# A minibinder for a putative 3-oxoacyl-[acyl-carrier-protein] reductase

The target was a putative 3-oxoacyl-[acyl-carrier-protein] reductase from Alphaproteobacteria, and the binder was a 66-residue minibinder.

Target sequence: MTERSSSRLAGRHILITGAASGIGLATATRFAAEGAKLALLDRDREGLERIACRFGAHFEVVDLLDEAQIAQAVARSVAVLGALDGVVNVAGIGGDMQRLEDIDSATWRRVVDVNLTAPFLVMREALPHLRKAKEATVVNISSGQGLMPSTPGMGSYCASKGGLVMFSKAMALELAPTIRVNVVCPGVVDTPLLPPSMSEAAKRPESPYALKRVGEASEIADAILFLTSGESSFVTGIAMSVDGGRVYH

Starting design: MKDVYQYALDAIESGDRNAIFMSLLILQEYILSQPDPKEERAKVTDMLGVFKNDKVAKRAREVLAQ

A model of the two together, with the target as the first chain:
Amino acid sequence: MTERSSSRLAGRHILITGAASGIGLATATRFAAEGAKLALLDRDREGLERIACRFGAHFEVVDLLDEAQIAQAVARSVAVLGALDGVVNVAGIGGDMQRLEDIDSATWRRVVDVNLTAPFLVMREALPHLRKAKEATVVNISSGQGLMPSTPGMGSYCASKGGLVMFSKAMALELAPTIRVNVVCPGVVDTPLLPPSMSEAAKRPESPYALKRVGEASEIADAILFLTSGESSFVTGIAMSVDGGRVYH
Amino acid sequence: MKDVYQYALDAIESGDRNAIFMSLLILQEYILSQPDPKEERAKVTDMLGVFKNDKVAKRAREVLAQ
């Protein structure tokens, strides 16, 4: 009887931000099952401790508004892992729902700093180590809102997520041929906090989801895995919608 | 009251900006999934009226209602 194994990320050393919950947690879980060695970054210490125990992963408690904390966390992660050949930037925040005349500059800057500046800082700190690898990958998590706005009041969020898409494409061009850079743009994901009426509403014929359901965090993680694995060796600079057909672009 | 409405009310009452943002984004997706989104926006506007003078609820009504 042939032994079966799951090892799509065997030998990989990958840093994941936003790893304590949601898509980041699902990604860390799937990557550990595929044999990756992980460094998990989040501001939620208790969440990180639970998850790191499960996988034997390294973790760092980081405020992504703090450039020095980012630099230190990446450096310590590389020291513990011995190498770094993958980055997944999942961490993000929403802004206030405010029309243009009401957007305060501090909220604008904070949303841009977490959703766009922090991925840039993480990548810049990781870059010397990514370049030592034979092949390396970056996957940045944007949003369908980074491709097509759906409602007024989301200007700072859309700007930050759209900026991340274009920045990622620029880095895909610049960091080729040894580093691939791609983007995943999720739709609504079914978390424990998602109201059941939203899940039911997505099933309606009138819903804008072609697949007539919300997604699972594991389905987003599967796309991130594909873009991180050798199976996507000819894919760079893509903004991949993983949203049940919510946004066509 | 629908649980998606209660989710938004609870988030607004908590004052947690990220919870408020996510609840309103989910509420918008819920509205767009209804047979008559215009009618549903009117119900949402009425529901948010319980926070008549709350700054965040006022802005949410302006964004979601039309």
């Amino acid at each position: 009887m042939t032994e079966r194994s799951s090892s799509r990320l065997a030998g990989r050393h990958i840093l994941i931000t936003g790893a304590a919950s949601g898509i980041g947690l699902a990604t860390a879980t799937r990557f550990a099952a595929e044999g990756a060695k992980l460094a998990l970054l989040d501001r939620d210490r208790e969440g990180l401790e639970r998850i790191a125990c499960r996988f034997g992963a390294h973790f760092e408690v980081v405020d992504l508004l703090d450039e020095a904390q980012i630099a230190q966390a990446v450096a310590r992660s590389v020291a513990v892992l011995g190498a770094l050949d993958g980055v997944v930037n999942v961490a993000g925040i929403g802004g206030d729902m405010q029309r243009l005349e009401d957007i305060d500059s501090a909220t604008w800057r904070r949303v841009v700093d977490v959703n766009l500046t922090a991925p840039f800082l993480v990548m810049r700190e990781a870059l010397p180590h990514l370049r030592k690898a034979k092949e390396a990958t970056v996957v940045n998590i944007s949003s369908g809102q980074g491709l097509m706005p759906s409602t007024p009041g989301m200007g700072s969020y859309c700007a930050s997520k759209g900026g991340l898409v274009m920045f990622s494409k620029a880095m895909a061009l610049e960091l080729a041929p040894t580093i691939r850079v791609n983007v995943v743009c999720p739709g609504v994901v079914d978390t424990p906090l998602l109201p059941p009426s939203m899940s039911e509403a997505a099933k309606r014929p009138e819903s804008p989801y072609a697949l007539k359901r919300v997604g699972e965090a594991s389905e987003i993680a599967d796309a991130i895995l594909f873009l991180t694995s050798g199976e996507s060796s000819f894919v760079t600079g893509i903004a991949m919608s993983v949203d049940g057909g919510r946004v066509y672009h | 009251m629908k649980d998606v409405y209660q989710y938004a009310l609870d988030a607004i009452e908590s004052g947690d900006r990220n919870a408020i943002f996510m609840s309103l984004l989910i509420l918008q997706e819920y509205i767009l999934s209804q047979p008559d989104p215009k009618e549903e926006r009117a119900k949402v506007t009425d529901m948010l009226g319980v926070f008549k003078n709350d700054k965040v609820a006022k802005r949410a009504r302006e964004v979601l209602a039309q």

Every structure and every binding outcome described here was computed, and nothing was measured in the laboratory.

## The C-terminal end of helix 2, near Ser207 and Arg204

The first mutant carried Ser33Phe + Pro37Ala + Leu48Pro, and it was predicted to bind more weakly than the starting design. Ser33, near the end of binder helix 2, had packed on target Ala201 and Ser207, and its backbone had hydrogen-bonded to Arg204. Phe33 lost that bond but spread over Met198, Ala201, Ala202, Ser207, Pro208 and Tyr209. Positions 37 and 48, in helix 3, met no target residue before or after. Proline often disturbs a helix, so Leu48Pro may have offset the wider contact, though the three swaps were not separated. The starting design remained the working design.

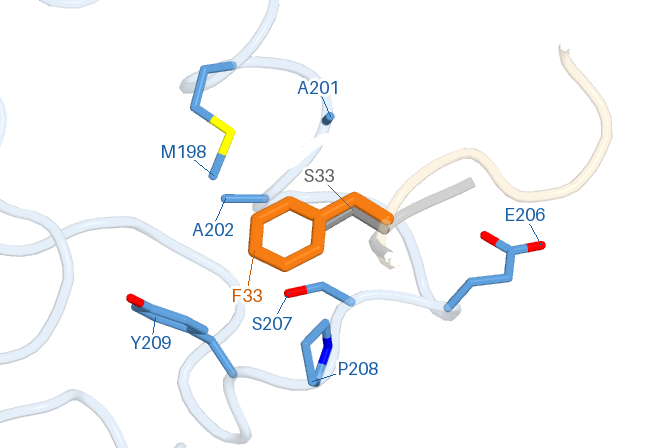
Close-up of Ser33Phe, with the old side chain in gray, the new one in orange and target residues including Ala201, Ser207, Pro208 and Tyr209 in blue. In every panel, a dashed line is a polar contact in that particular model; the description keeps to bonds found in a majority of the models.

The next mutant combined Phe21Ser + Ser33Asn, and its predicted affinity decreased sharply. Phe21, in the middle of helix 2, had packed on target Gly94, Gly95, Met97, Met154 and Tyr157. Ser21 kept only Gly94 and added a side-chain hydrogen bond to the backbone of Gly95. Asn33 still packed on Ala201 and Ser207, reached Pro208 and hydrogen-bonded to Ser207. A small polar side chain probably could not replace the apolar cover of Phe21, although Asn33 may have shared in the loss. Neither swap was kept.

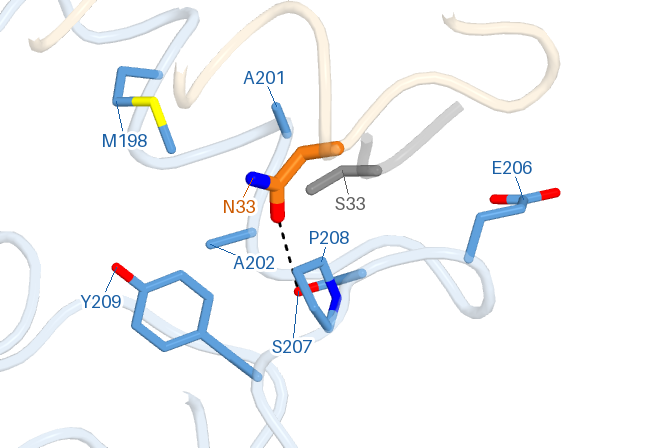
Close-up of Ser33Asn, showing target Ala201, Ser207 and Pro208 among the nearby residues.

Tyr7Phe + Ser33Asn followed, and this mutant underperformed the working design in silico. Residue 7, in helix 1, packed on target Pro195 as either tyrosine or phenylalanine. Asn33 again exchanged a backbone hydrogen bond to Arg204 for a bond to Ser207, while the backbone of Val4 lost its hydrogen bond to Ser197. These modest changes did not show which swap was responsible, and the working design stayed as it was.

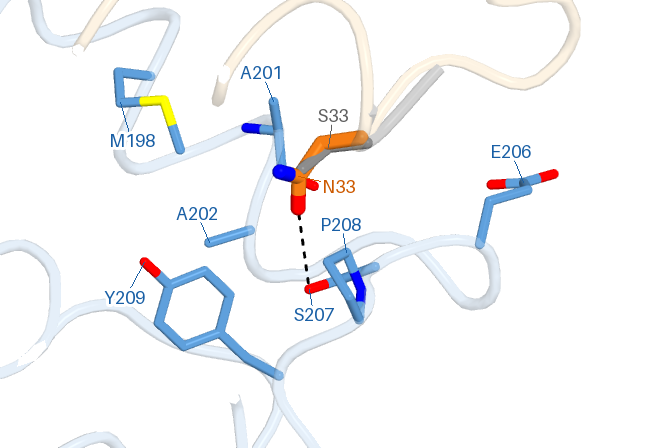
Close-up of Ser33Asn in the mutant that also carried Tyr7Phe, with target Ala201, Ser207 and Tyr209 among the residues drawn.

## Met154 and the acidic pair Glu101 and Asp102

Leu25Tyr + Val56Leu + Glu62Lys came next, and the mutant was predicted to improve binding. In helix 2, Leu25 had packed on target Met154; Tyr25 kept that contact and added Val188. In helix 4, Glu62 had sat close to Asp102, a like charge, whereas Lys62 formed salt bridges with Glu101 and Asp102. Both kept a backbone hydrogen bond to Arg99. Residue 56 had no steady contact in either form. Replacing a repelling charge with an attracting one may have helped, but the swaps were made together. All three entered the working design.

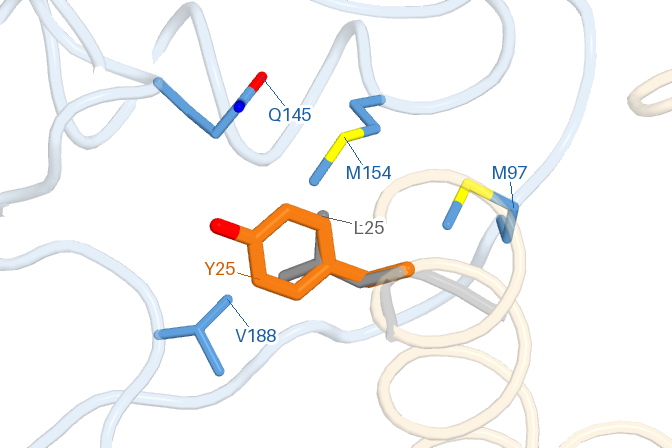
Close-up of Leu25Tyr, with target Met97, Gln145, Met154 and Val188 drawn.

On that background, Ala19Lys + Pro37Lys + Asp54Asn was predicted to bind far more weakly. None of these positions, in helix 2, helix 3 and a loop respectively, touched the target before or after the swaps. Elsewhere, Arg17 and Phe21 stopped packing on target Asp96, while Tyr25 gained Gln145 and Glu29 gained Val188. The contacts did not account for so large a drop, and the mutant was set aside.

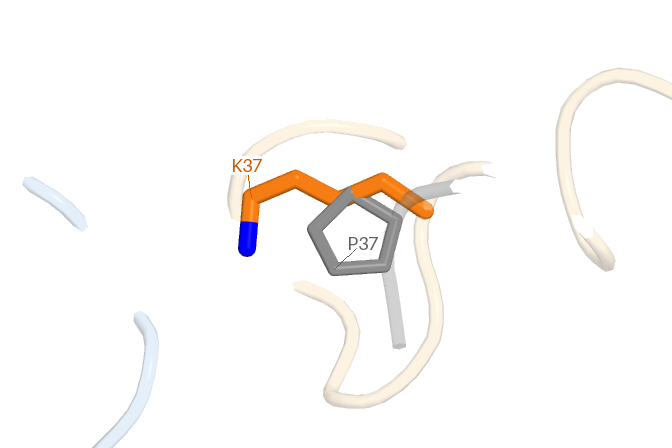
Close-up of Pro37Lys, where no target residue is close enough to be drawn.

## Helix 1 at Pro195, and the charges around Arg246

Tyr7Phe returned, now paired with Leu64Phe, and the mutant outperformed the working design in silico. Phe7 packed on target Pro195 just as Tyr7 had, and Phe64, in helix 4, came only marginally within reach of Met97. The backbone of Val4 regained its hydrogen bond to Ser197, but Asn18 lost its side-chain bond to the backbone of Gly95. Since the hydroxyl of Tyr7 had made no recorded hydrogen bond, a fully apolar ring may have suited Pro195 better; Leu64Phe could equally have contributed. Both swaps were carried forward.

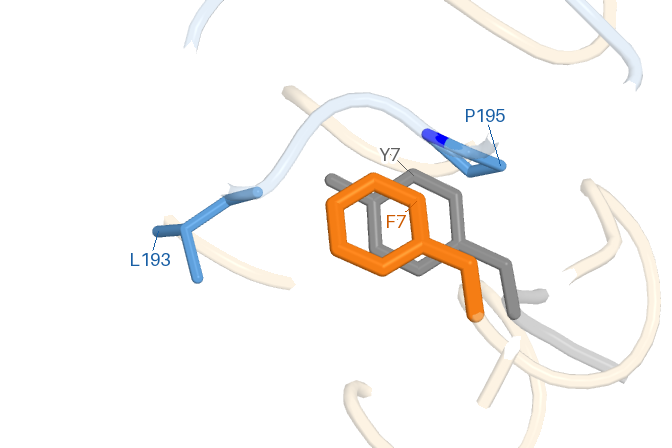
Close-up of Tyr7Phe, with target Leu193 and Pro195 drawn.

For Glu29Asp + Arg59Glu, predicted affinity was essentially unchanged. Glu29, in helix 2, had packed on target Val188 and Met198, hydrogen-bonded to Tyr209 and formed a salt bridge with Arg246. Asp29 kept both polar links and packed on Met198 and Tyr209, but lost Val188. In helix 4, Arg59 had packed on Gln98 and Asp102 and hydrogen-bonded to the backbone of Asp102; Glu59 bonded to Gln98 instead and lay near the like charge of Asp102. The shorter acid probably sufficed because it still offered Arg246 a negative charge. With no gain, the working design kept Glu29 and Arg59.

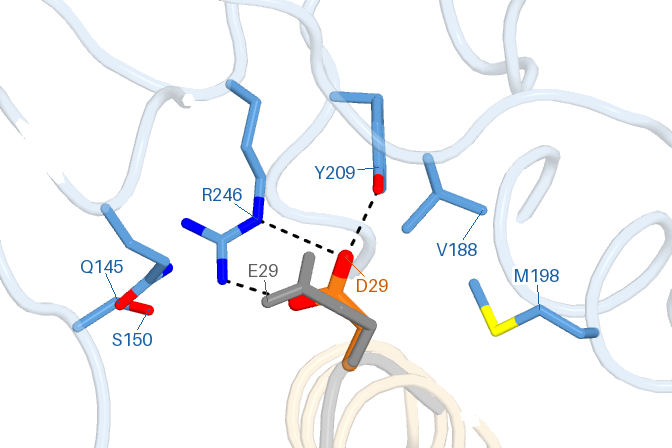
Close-up of Glu29Asp, with target Val188, Met198, Tyr209 and Arg246 among the residues drawn.

## The Met97 and Pro152 surface

The mutant with Leu24Tyr + Leu56Thr + Val63Lys was predicted to impair binding severely. Position 24, in helix 2, packed on target Met97 with either side chain. In helix 4, Leu56 had packed on Asp96 and Thr56 did not, while Val63 had covered Met97, Gln98, Arg99, Pro152 and Gly153 and Lys63 touched none of them steadily. A long, charged lysine was probably a poor substitute for a compact apolar residue beside Met97 and Pro152, although the three swaps could not be told apart. None was retained.

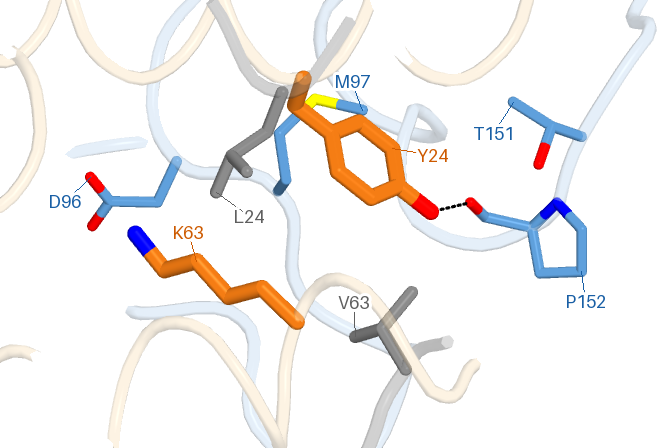
Close-up of Val63Lys and Leu24Tyr, with the old binder laid onto the new pose and target Asp96, Met97, Thr151 and Pro152 drawn.

Phe21Tyr + Leu32Ile also brought a large fall in predicted affinity. Tyr21 preserved the contacts of Phe21 with target Gly94, Gly95, Met97, Met154 and Tyr157, losing only Asp96. Leu32, further along helix 2, had packed on Thr151, whereas Ile32 packed on Pro208. The side chain of Gln28 also lost its hydrogen bond to the backbone of Pro152. The added hydroxyl may have been unwelcome in this largely apolar setting, but the contact changes looked small for such a drop, and Leu32Ile was a possible cause too. The working design did not change.

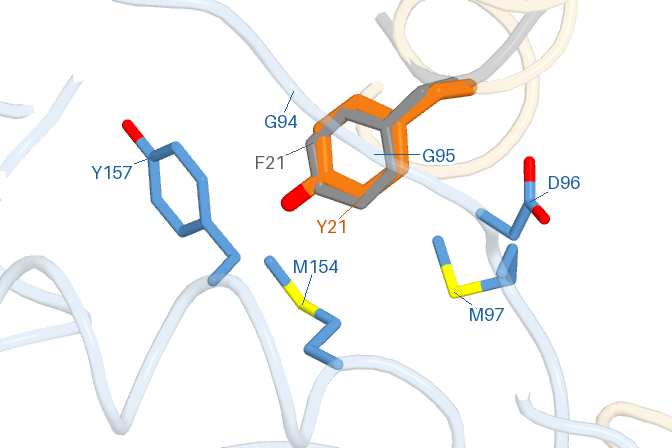
Close-up of Phe21Tyr, with target Gly94, Gly95, Met97, Met154 and Tyr157 among the residues drawn.

## Ile93, Gly94 and the neighboring charges

Met22Phe + Gln34Met + Asp54Asn was predicted to bind more tightly than the working design. Met22, in helix 2, had made no steady contact; Phe22 packed on target Ile93, Gly94 and Tyr157. In the loop after that helix, Gln34 had only grazed Ala201, Arg204 and Glu206, while Met34 settled on Arg204. Residue 54 remained clear of the target. Phe7 gained Leu193, although the backbone of Ser33 lost its hydrogen bond to Arg204. The new aromatic surface at position 22 was a plausible source of the gain, not an isolated one. All three swaps joined the working design.

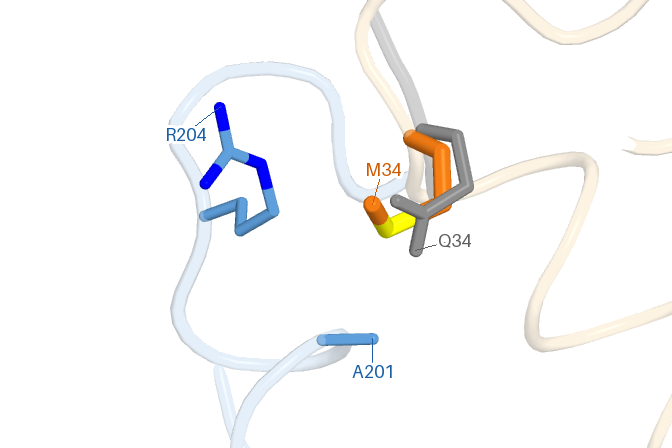
Close-up of Gln34Met, with target Ala201 and Arg204 drawn.

With Asn18Ser + Phe64Tyr, predicted affinity decreased. Asn18, in helix 2, had packed on target Ile93 while its side chain hydrogen-bonded to the backbone of Gly94; Ser18 made neither contact. Tyr64 lost the faint touch that Phe64 had made with Met97. Nearby, Phe21 dropped Met97, and Phe22 dropped Ile93 and Gly94. Serine was probably too short to stand in for asparagine, though Phe64Tyr was not ruled out. Asn18 and Phe64 stayed in place.

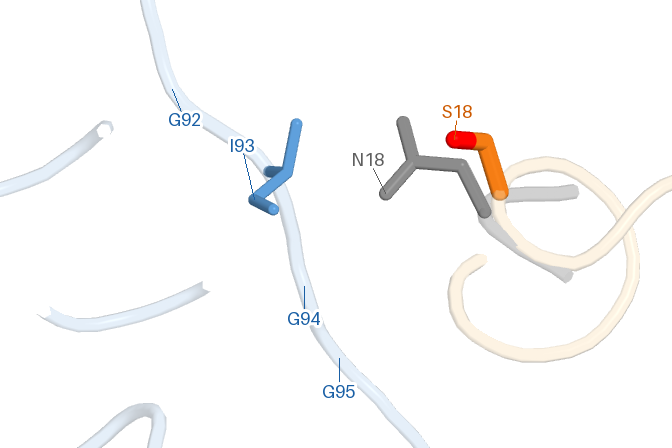
Close-up of Asn18Ser, with target Gly92, Ile93, Gly94 and Gly95 drawn.

Arg17Tyr + Lys62His likewise underperformed in silico. Arg17, in helix 2, had formed a salt bridge with target Asp96 and a hydrogen bond to Thr107, despite the like charge of Arg110 nearby. Tyr17 only packed on Asp96. At position 62, the salt bridges of lysine with Glu101 and Asp102 gave way to a hydrogen bond from His62 to Glu101, with packing on Arg99 retained. Neutral tyrosine could not supply the positive charge that had paired with Asp96, a likely but unisolated reason for the decline. The working design kept Arg17 and Lys62.

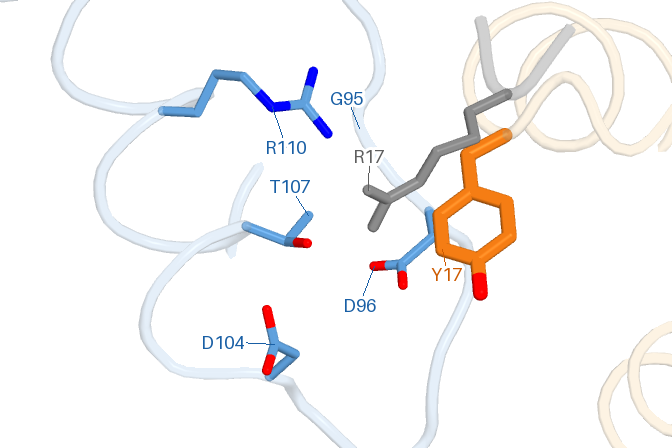
Close-up of Arg17Tyr, with target Asp96, Thr107 and Arg110 among the residues drawn.

## The center of helix 2, between Gly94 and Val188

Tyr25Met + Lys62Glu left predicted affinity about where it was. Tyr25 had packed on target Gln145, Met154 and Val188, and Met25 kept only Met154. Glu62 gave up the salt bridges with Glu101 and Asp102 but formed one with Arg99, close to the like charge of Asp102. That replacement pairing may explain why reversing the charge cost so little, although one swap could have masked the other. The working design was left unaltered.

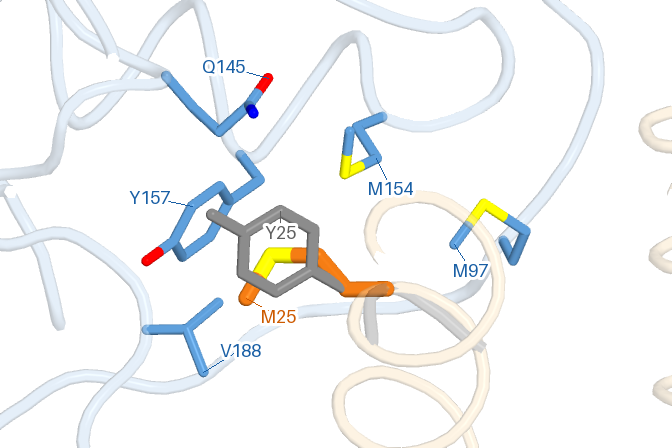
Close-up of Tyr25Met, with target Gln145, Met154 and Val188 among the residues drawn.

The mutant Phe21Val + Tyr25Phe + Gln28Phe was predicted to bind far more weakly. Phe21 had covered target residues from Gly94 to Met97 as well as Met154 and Tyr157, and Gln28 had packed on and hydrogen-bonded to Thr151, with a further side-chain bond to the backbone of Pro152. The model gave no reliable placement for the altered binder, so its new contacts could not be read. The smaller valine may have left too little apolar cover, but any of the three swaps could have mattered. None was adopted.

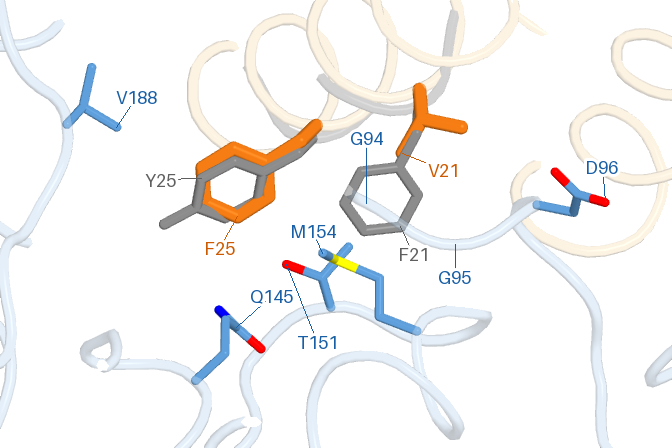
Close-up of Phe21Val and Tyr25Phe, with target Gly94, Gly95, Met154 and Val188 among the residues drawn.

Phe21Met + Tyr25Leu was also predicted to impair binding strongly. Met21 still packed on target Gly94, Gly95, Met154 and Tyr157 but lost Asp96 and Met97. Leu25 kept Met154 alone, much as Met25 had. Phe7 released Leu193, and Phe22 released Ile93 and Gly94. Because a similar loss at position 25 had been tolerated with Lys62Glu, the missing aromatic ring at position 21 was the likelier cause, though not a proven one. The working design again stood.

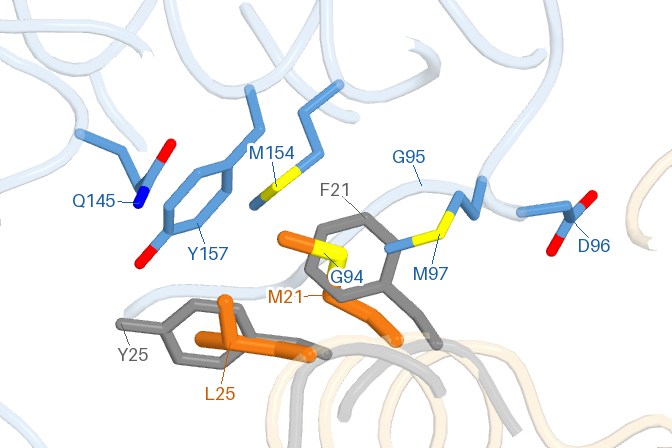
Close-up of Phe21Met and Tyr25Leu, with target Asp96, Met97, Gln145 and Met154 among the residues drawn.

## The best design

The overall best was the mutant that had introduced Met22Phe + Gln34Met + Asp54Asn on top of the earlier accepted swaps. Its predicted affinity was far higher than that of the starting design, and its modelled interface was confident.

Final design: MKDVYQFALDAIESGDRNAIFFSLYILQEYILSMPDPKEERAKVTDMLGVFKNNKLAKRARKVFAQ

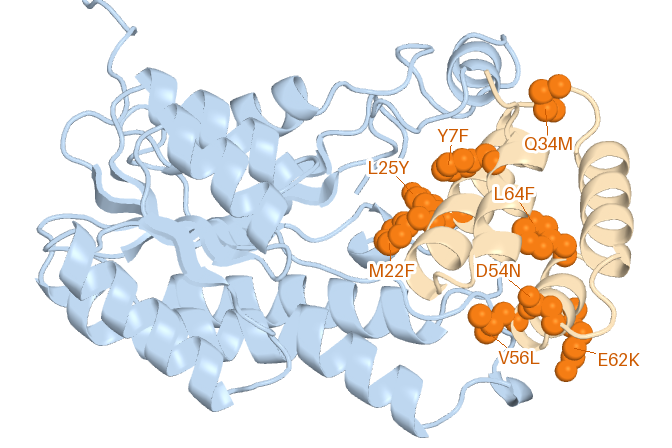
The whole final complex, with the target in pale blue, the binder in pale orange and the side chains that differ from the starting design as orange spheres.

## What this target wants from a binder

The predictions favored a helix 2 that lays apolar, aromatic surface against the target. Phe21 was the clearest anchor: serine, tyrosine, valine and methionine there all accompanied large losses, though always alongside other swaps. Phe22 appeared to extend that surface toward Ile93 and Tyr157. Position 25 looked more forgiving, since methionine accompanied no net change.

Around this core, the predictions favored Asn18 for Gly94, Arg17 for Asp96 and Thr107, and an acid at position 29 for Arg246. In helix 4, a compact apolar Val63 suited Met97 and Pro152, and lysine there is best avoided. Lys62 matched Glu101 and Asp102, but glutamate was tolerated in one pairing, so its charge seems helpful rather than essential. Phe7 suited Pro195 in the best design, despite an earlier setback alongside Ser33Asn.

Ser33 is safest left alone, because phenylalanine and asparagine appeared only in weaker predicted binders. Swaps away from the interface also deserve caution: Ala19Lys + Pro37Lys + Asp54Asn accompanied a large loss without touching the target, and since Asp54Asn later sat in the best design, suspicion falls more on the two added lysines.